Side-chain replacements in a minibinder for a TfoX N-terminal domain-containing protein

Our target is a bacterial TfoX N-terminal domain-containing protein.

Here is its sequence: MIINREKNEILYNSLISKLPEIERKGKANPYTSLNGHMFSFLDKEGKLGIRMSEDDKAAFENKYNSPPFIQYNAVMRGYVTVPQELLENTSELLPYIKKSIVFIKSLKPKPTSKKK

And here is the starting minibinder: DEEEEGLTEEERRITAKFLRSARKLLEELKEGYKKKESEPFVKAAEELIKKMQKHWKDIGGASSEILRAIIDLEDLIEEIKESQ

The two are predicted to dock like this:
């Protein structure tokens, strides 16, 4: 199965539309954030990454055997790569992004990463 | 989260400087776009993106804020170039 960026953006938008507190941002690089923490990102190739807790990431990677989510030659720490088959199944994917949101809400809000 | 706090004090200072520059350039790009006077800001933003990409790699992908800033700048630059 080949990755189709345009199809995957439509699927991503549909997923995010089911999350009433979340606004999708970006155009060529769609993403979501909450409290200053980015937690999902659709890259230019159409691969979707979702940030998770360490435990949820380990479980996800074990279940789907997913590879590291890499951008600009660096592994994005805390992100899993959503396999295409899951991206095409919004009802199955939705609980995972909801878990991501719960995790993000447990983190200290940004944007105060540097005062001075 | 330890990843975002694993940066040295110098890396955090550099990150914050990039983020302030990116926010300022985003504003300048938006204003220049409205006035059809964006070209010098586009060039400055492309230079900043290159520096931020290098920094992103040097810190091992430890700041999603830097990636987000790169993304926001790239999106706006692409929109501006397509409108010309």
């Amino acid at each position: 199965m080949i990755i189709n960026r345009e199809k995957n953006e439509i699927l991503y938008n549909s997923l995010i539309s089911k999350l009433p507190e979340i606004e999708r941002k970006g155009k060529a690089n769609p993403y979501t954030s909450l409290n200053g923490h980015m937690f999902s990102f659709l890259d230019k190739e159409g691969k979707l990454g979702i940030r998770m807790s360490e435990d949820d990431k380990a479980a996800f990677e074990n279940k789907y055997n997913s590879p590291p989510f890499i951008q600009y030659n660096a592994v994005m720490r805390g992100y899993v790569t959503v396999p295409q088959e899951l991206l095409e199944n919004t009802s199955e994917l939705l609980p995972y992004i909801k878990k991501s949101i719960v995790f993000i809400k447990s983190l200290k809000p940004k944007p105060t990463s540097k005062k001075k | 989260d330890e990843e975002e706090e694993g940066l040295t004090e110098e890396e955090r200072r550099i990150t914050a400087k990039f983020l302030r520059s990116a926010r300022k350039l985003l504003e300048e790009l938006k204003e220049g776009y409205k006035k059809k006077e964006s070209e010098p800001f586009v060039k400055a933003a492309e230079e900043l993106i290159k520096k931020m990409q290098k920094h992103w790699k040097d810190i091992g992908g430890a700041s999603s804020e830097i990636l987000r800033a790169i993304i926001d700048l790239e999106d706006l630059i692409e929109e501006i170039k397509e409108s010309q």

All the structures and binding effects are computed, and would need confirming by experiment.

We begin with R68E, in the binder's third helix, where the arginine rests against target Y31. When we apply it, predicted binding is essentially unchanged. The glutamate still meets Y31 and also reaches target M38, so this contact does not seem to need a positive charge. The starting design remains the running best.

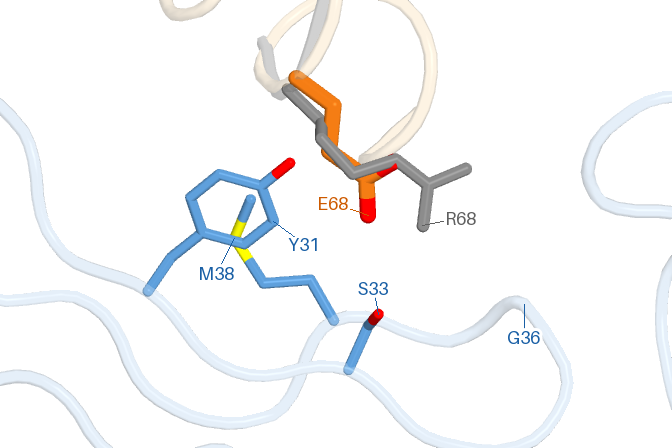
R68E, with the old side chain gray, the new one orange, and target Y31, S33, G36 and M38 blue. Here and below, any dashes link polar atoms that lie close in one sampled model; only those that persist from model to model count as bonds in the text.

Next is Q53I, in the second helix, where the glutamine lies against target Y72. In silico, this should raise affinity, and it becomes the running best. The isoleucine meets the same ring, plausibly offering it a better nonpolar surface. Binder K57 now touches Y72 too, while binder G61 makes a backbone hydrogen bond with target R77 and binder A62 settles against that arginine.

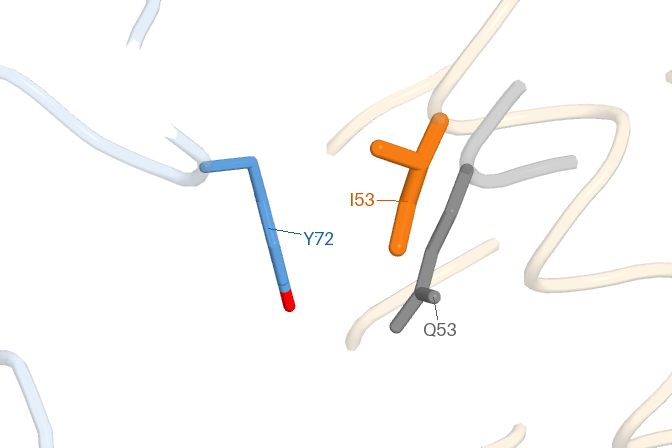
Q53I beside target Y72.

R23L replaces a first-helix arginine that touches target S113. Judged against the running best, its predicted effect is neutral. The leucine finds no lasting partner, which suggests that the S113 contact contributes little. We keep R23.

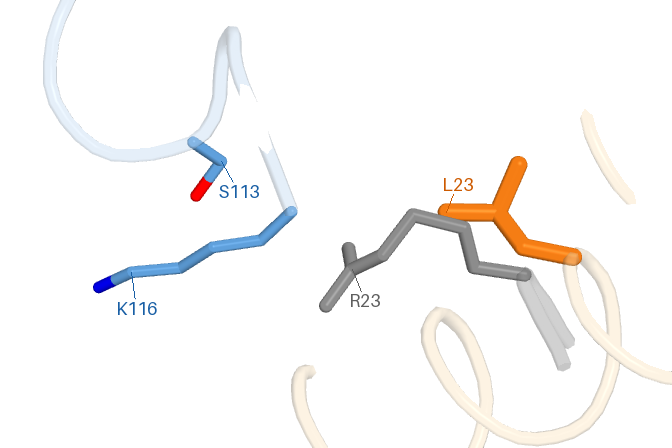
R23L with target S113 and K116.

E2Y takes us to the binder's opening loop, where the glutamate has no stable contact with the target. In the modelled complex, this variant is affinity-neutral. The tyrosine reaches target R77, and binder E3 meets target R51, but contacts from a presumably mobile end may be worth little. E2 stays.

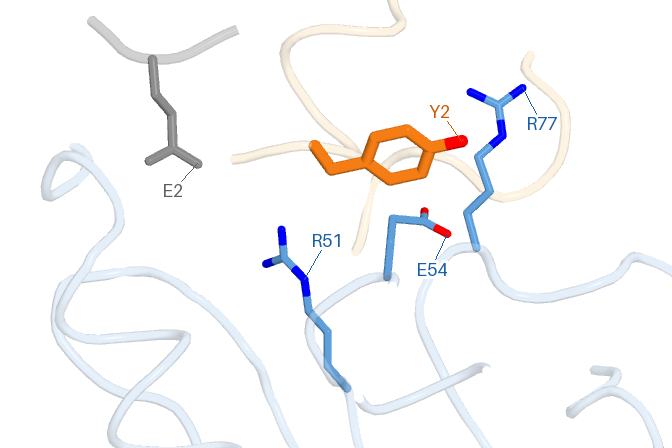
E2Y near target R51, E54 and R77, with the old binder overlaid on the new pose.

Now consider I70Q, at a third-helix isoleucine that leans on target Y72. The computed verdict is neutral, so we keep I70. Glutamine preserves that contact. Elsewhere, gains such as a hydrogen bond from binder S64 to target Y79 may offset losses such as binder W56 parting from target Y72 and M76.

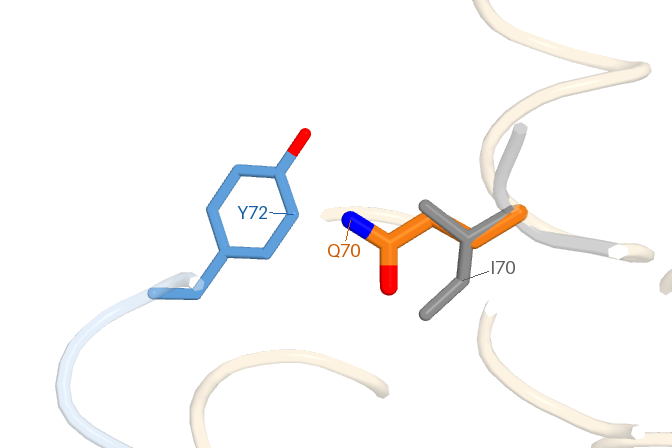
I70Q beside target Y72.

Farther along that helix, E79Q replaces a glutamate that forms a salt bridge with target K27. With this replacement, binding should stay about the same. The glutamine holds no persistent contact, so the bridge appears dispensable, perhaps because water competes for it. E79 stays.

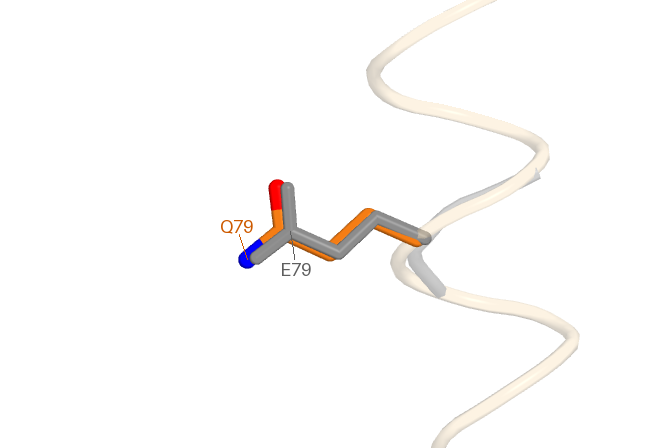
E79Q, with the old binder overlaid on the new pose and no target residue near enough to draw.

In the second helix, K57Q changes a lysine that lies against target Y72 and hydrogen-bonds to its backbone. The prediction is higher affinity, and we carry Q57 forward alongside I53. Glutamine keeps the hydrogen bond but gives up the packing. The contacts alone don't explain the gain, though shedding a positive charge may help against a lysine-rich target.

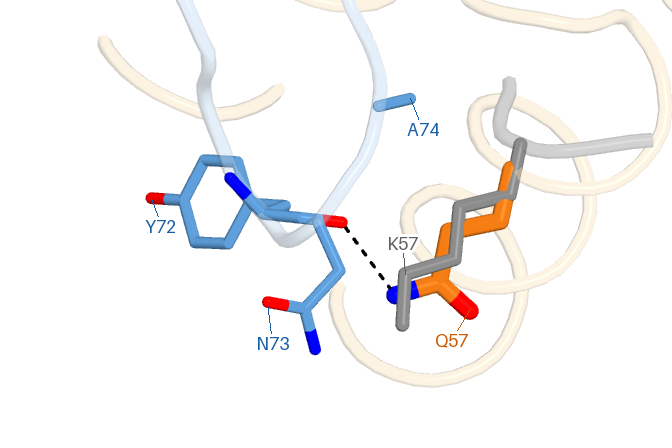
K57Q with target Y72, N73 and A74.

L67F concerns a third-helix leucine that sits among target Q71, Y72 and M76. Against the running best, the predicted effect is a large improvement. Phenylalanine keeps those neighbors and extends to target M38 and F41, while binder W56 trades its hydrogen bond to target Q71 for packing against Q71 and Y72. The ring probably fills this largely hydrophobic patch more completely. F67 joins the running best.

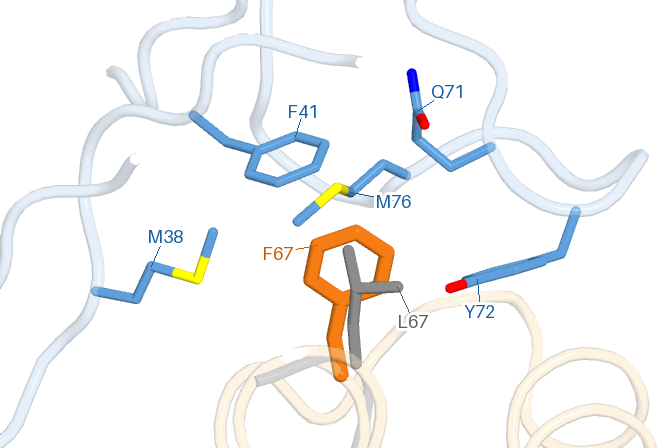
L67F among target M38, F41, Q71, Y72 and M76.

Back in the opening loop, E2D shortens a glutamate that now just grazes target F103 and L107. The variant is modelled as affinity-neutral. Aspartate only brushes target R51 and K110, and binder D1 swaps its K110 salt bridge for a backbone hydrogen bond to R51. As with tyrosine, the position seems tolerant, and we keep E2.

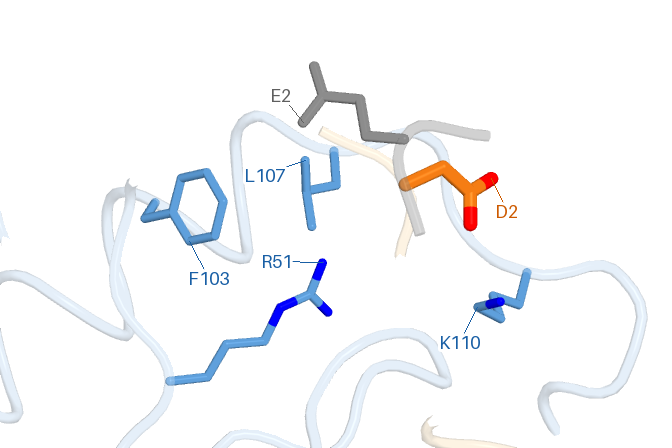
E2D with target R51, F103, L107 and K110.

S64L enlarges a third-helix serine in slight contact with target M38 and Y79. Here the predicted verdict is neutral. Leucine nestles against target R51, M76 and Y79, but binder Q57 loses touch with target A74, among other rearrangements. The changes may cancel, and S64 stays.

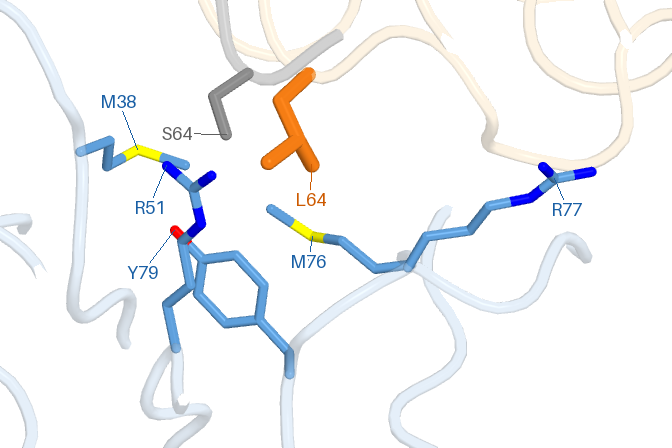
S64L with target M38, R51, M76, R77 and Y79.

K30R changes a first-helix lysine with no regular partner on the target. When it is applied, binding should carry on much as before. Arginine has no such partner either and keeps the charge, which probably explains the result. We retain K30.

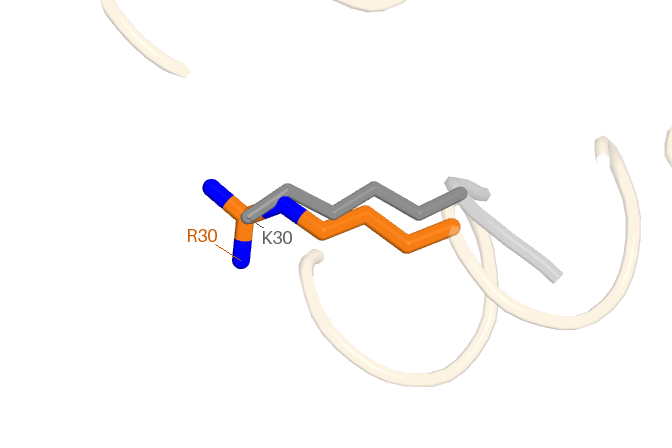
K30R, with no target residue near enough to draw.

D75F replaces a third-helix aspartate that hydrogen-bonds to the backbone of target K27, A28 and N29, and to the N29 side chain. In silico, affinity falls sharply. Phenylalanine merely rests on A28, and the binder's opening loop loses salt bridges to target R51 and K110. A carboxylate can accept hydrogen bonds from backbone amides, and a bulky hydrocarbon ring is probably no substitute. We keep D75.

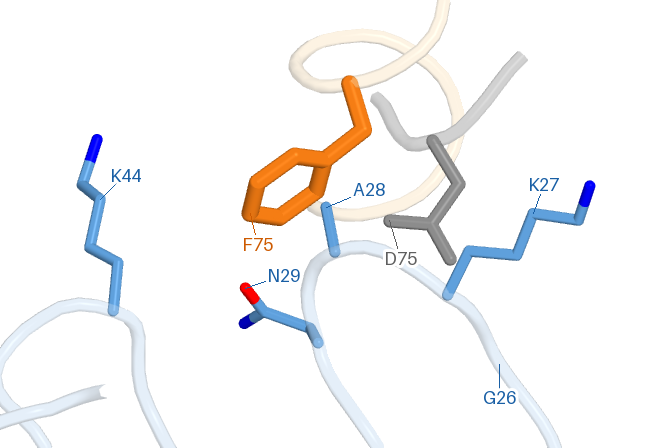
D75F with target G26, K27, A28, N29 and K44.

Next door, E74I replaces a glutamate that hydrogen-bonds to target N29 and Y72. Compared with the running best, the computed effect is a large reduction in binding. Isoleucine touches Y72 but cannot make those bonds. The binder shifts on the target, and the same opening-loop salt bridges go. The glutamate likely helps set the binder's orientation, and it stays.

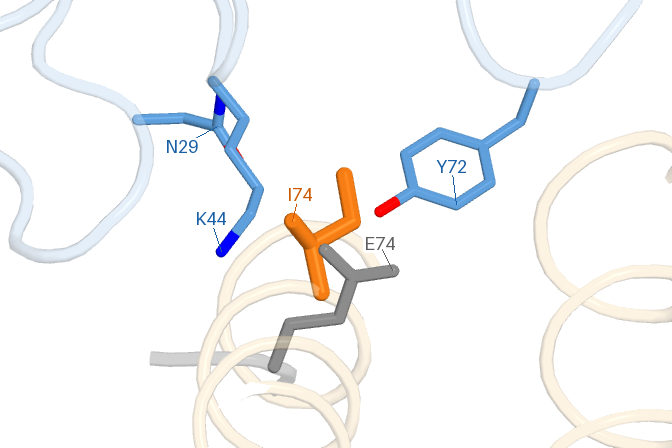
E74I with target N29, K44 and Y72.

With I53L we return to the second-helix isoleucine lying against target Y72. This variant is predicted to be strongly affinity-reducing, so I53 stays. Leucine still touches Y72, and binder Q57 loses target A74, which hardly accounts for so large a drop. Since isoleucine outperforms both glutamine and leucine, its shape, branched close to the backbone, may matter more than hydrophobicity alone.

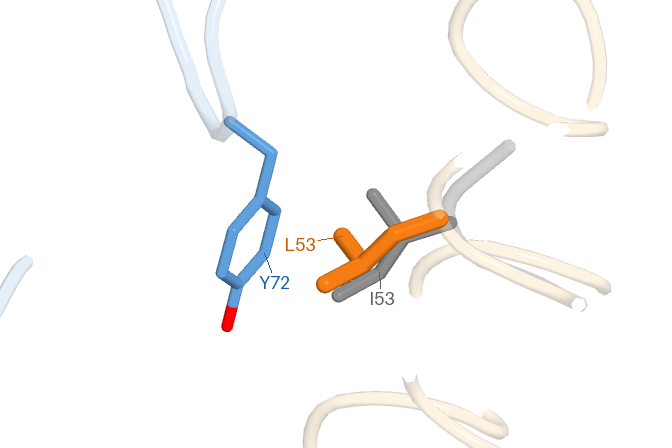
I53L beside target Y72.

E65R reverses the charge of a third-helix glutamate that is salt-bridged to target K110. The modelled verdict is neutral. Arginine puts a positive charge near that lysine, but these flexible side chains may be solvated well enough to soften the repulsion. We keep E65.

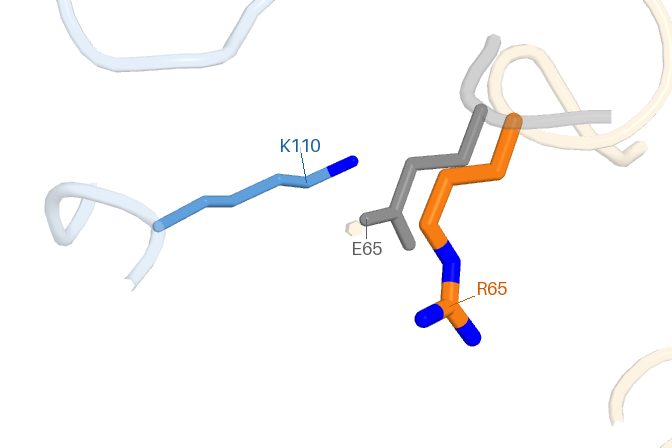
E65R beside target K110.

I71M changes a third-helix isoleucine seated against target N29, Y31 and F41. With this replacement, binding is expected to weaken. Methionine keeps N29 and F41 but exchanges Y31 for target Y72, and binder D1 loses its salt bridge to target K110. The compact, stiffer isoleucine probably fits here better, and we retain it.

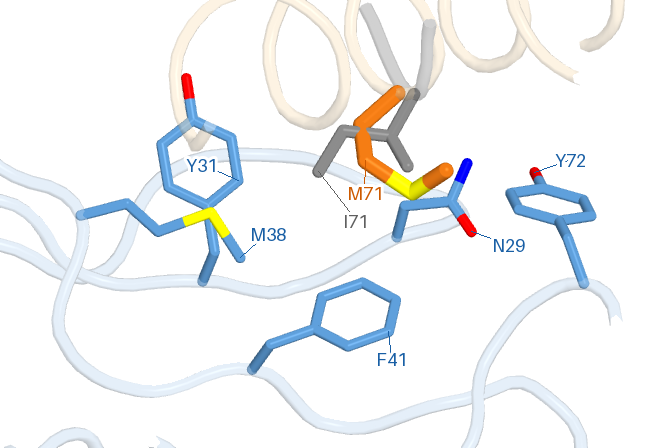
I71M among target N29, Y31, M38, F41 and Y72.

The best design overall therefore carries Q53I, K57Q and L67F, and is predicted to bind far better than the start.

Here is its sequence: DEEEEGLTEEERRITAKFLRSARKLLEELKEGYKKKESEPFVKAAEELIKKMIKHWQDIGGASSEIFRAIIDLEDLIEEIKESQ

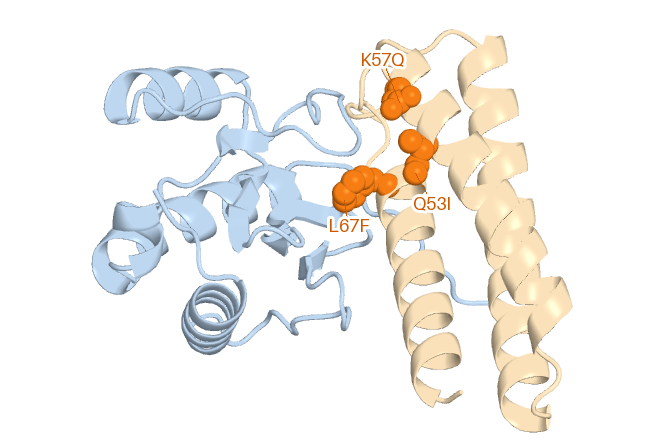
The final complex, with the target pale blue, the binder pale orange, and the side chains changed by Q53I, K57Q and L67F as orange spheres.

So what does this target want from a binder? The predictions favor a closely fitted nonpolar core. That means phenylalanine at binder position 67, spanning target M38, F41, Y72 and M76, with isoleucine at 53 against target Y72 and isoleucine at 71 against target Y31 and F41. Binder W56 shares this surface, though no variant tests it.

Around that core, they favor specific hydrogen bonds: from binder D75 to the target's K27 to N29 loop, from binder E74 to target N29 and Y72, and from an uncharged glutamine at binder position 57 to the backbone of target Y72.

They argue against hydrophobic replacements for those two acids, and against even conservative-looking swaps such as leucine at 53 or methionine at 71. And they are largely indifferent to the replacements tried at binder positions 2, 23, 30, 64, 65, 68, 70 and 79, even where a salt bridge disappears or new packing is added.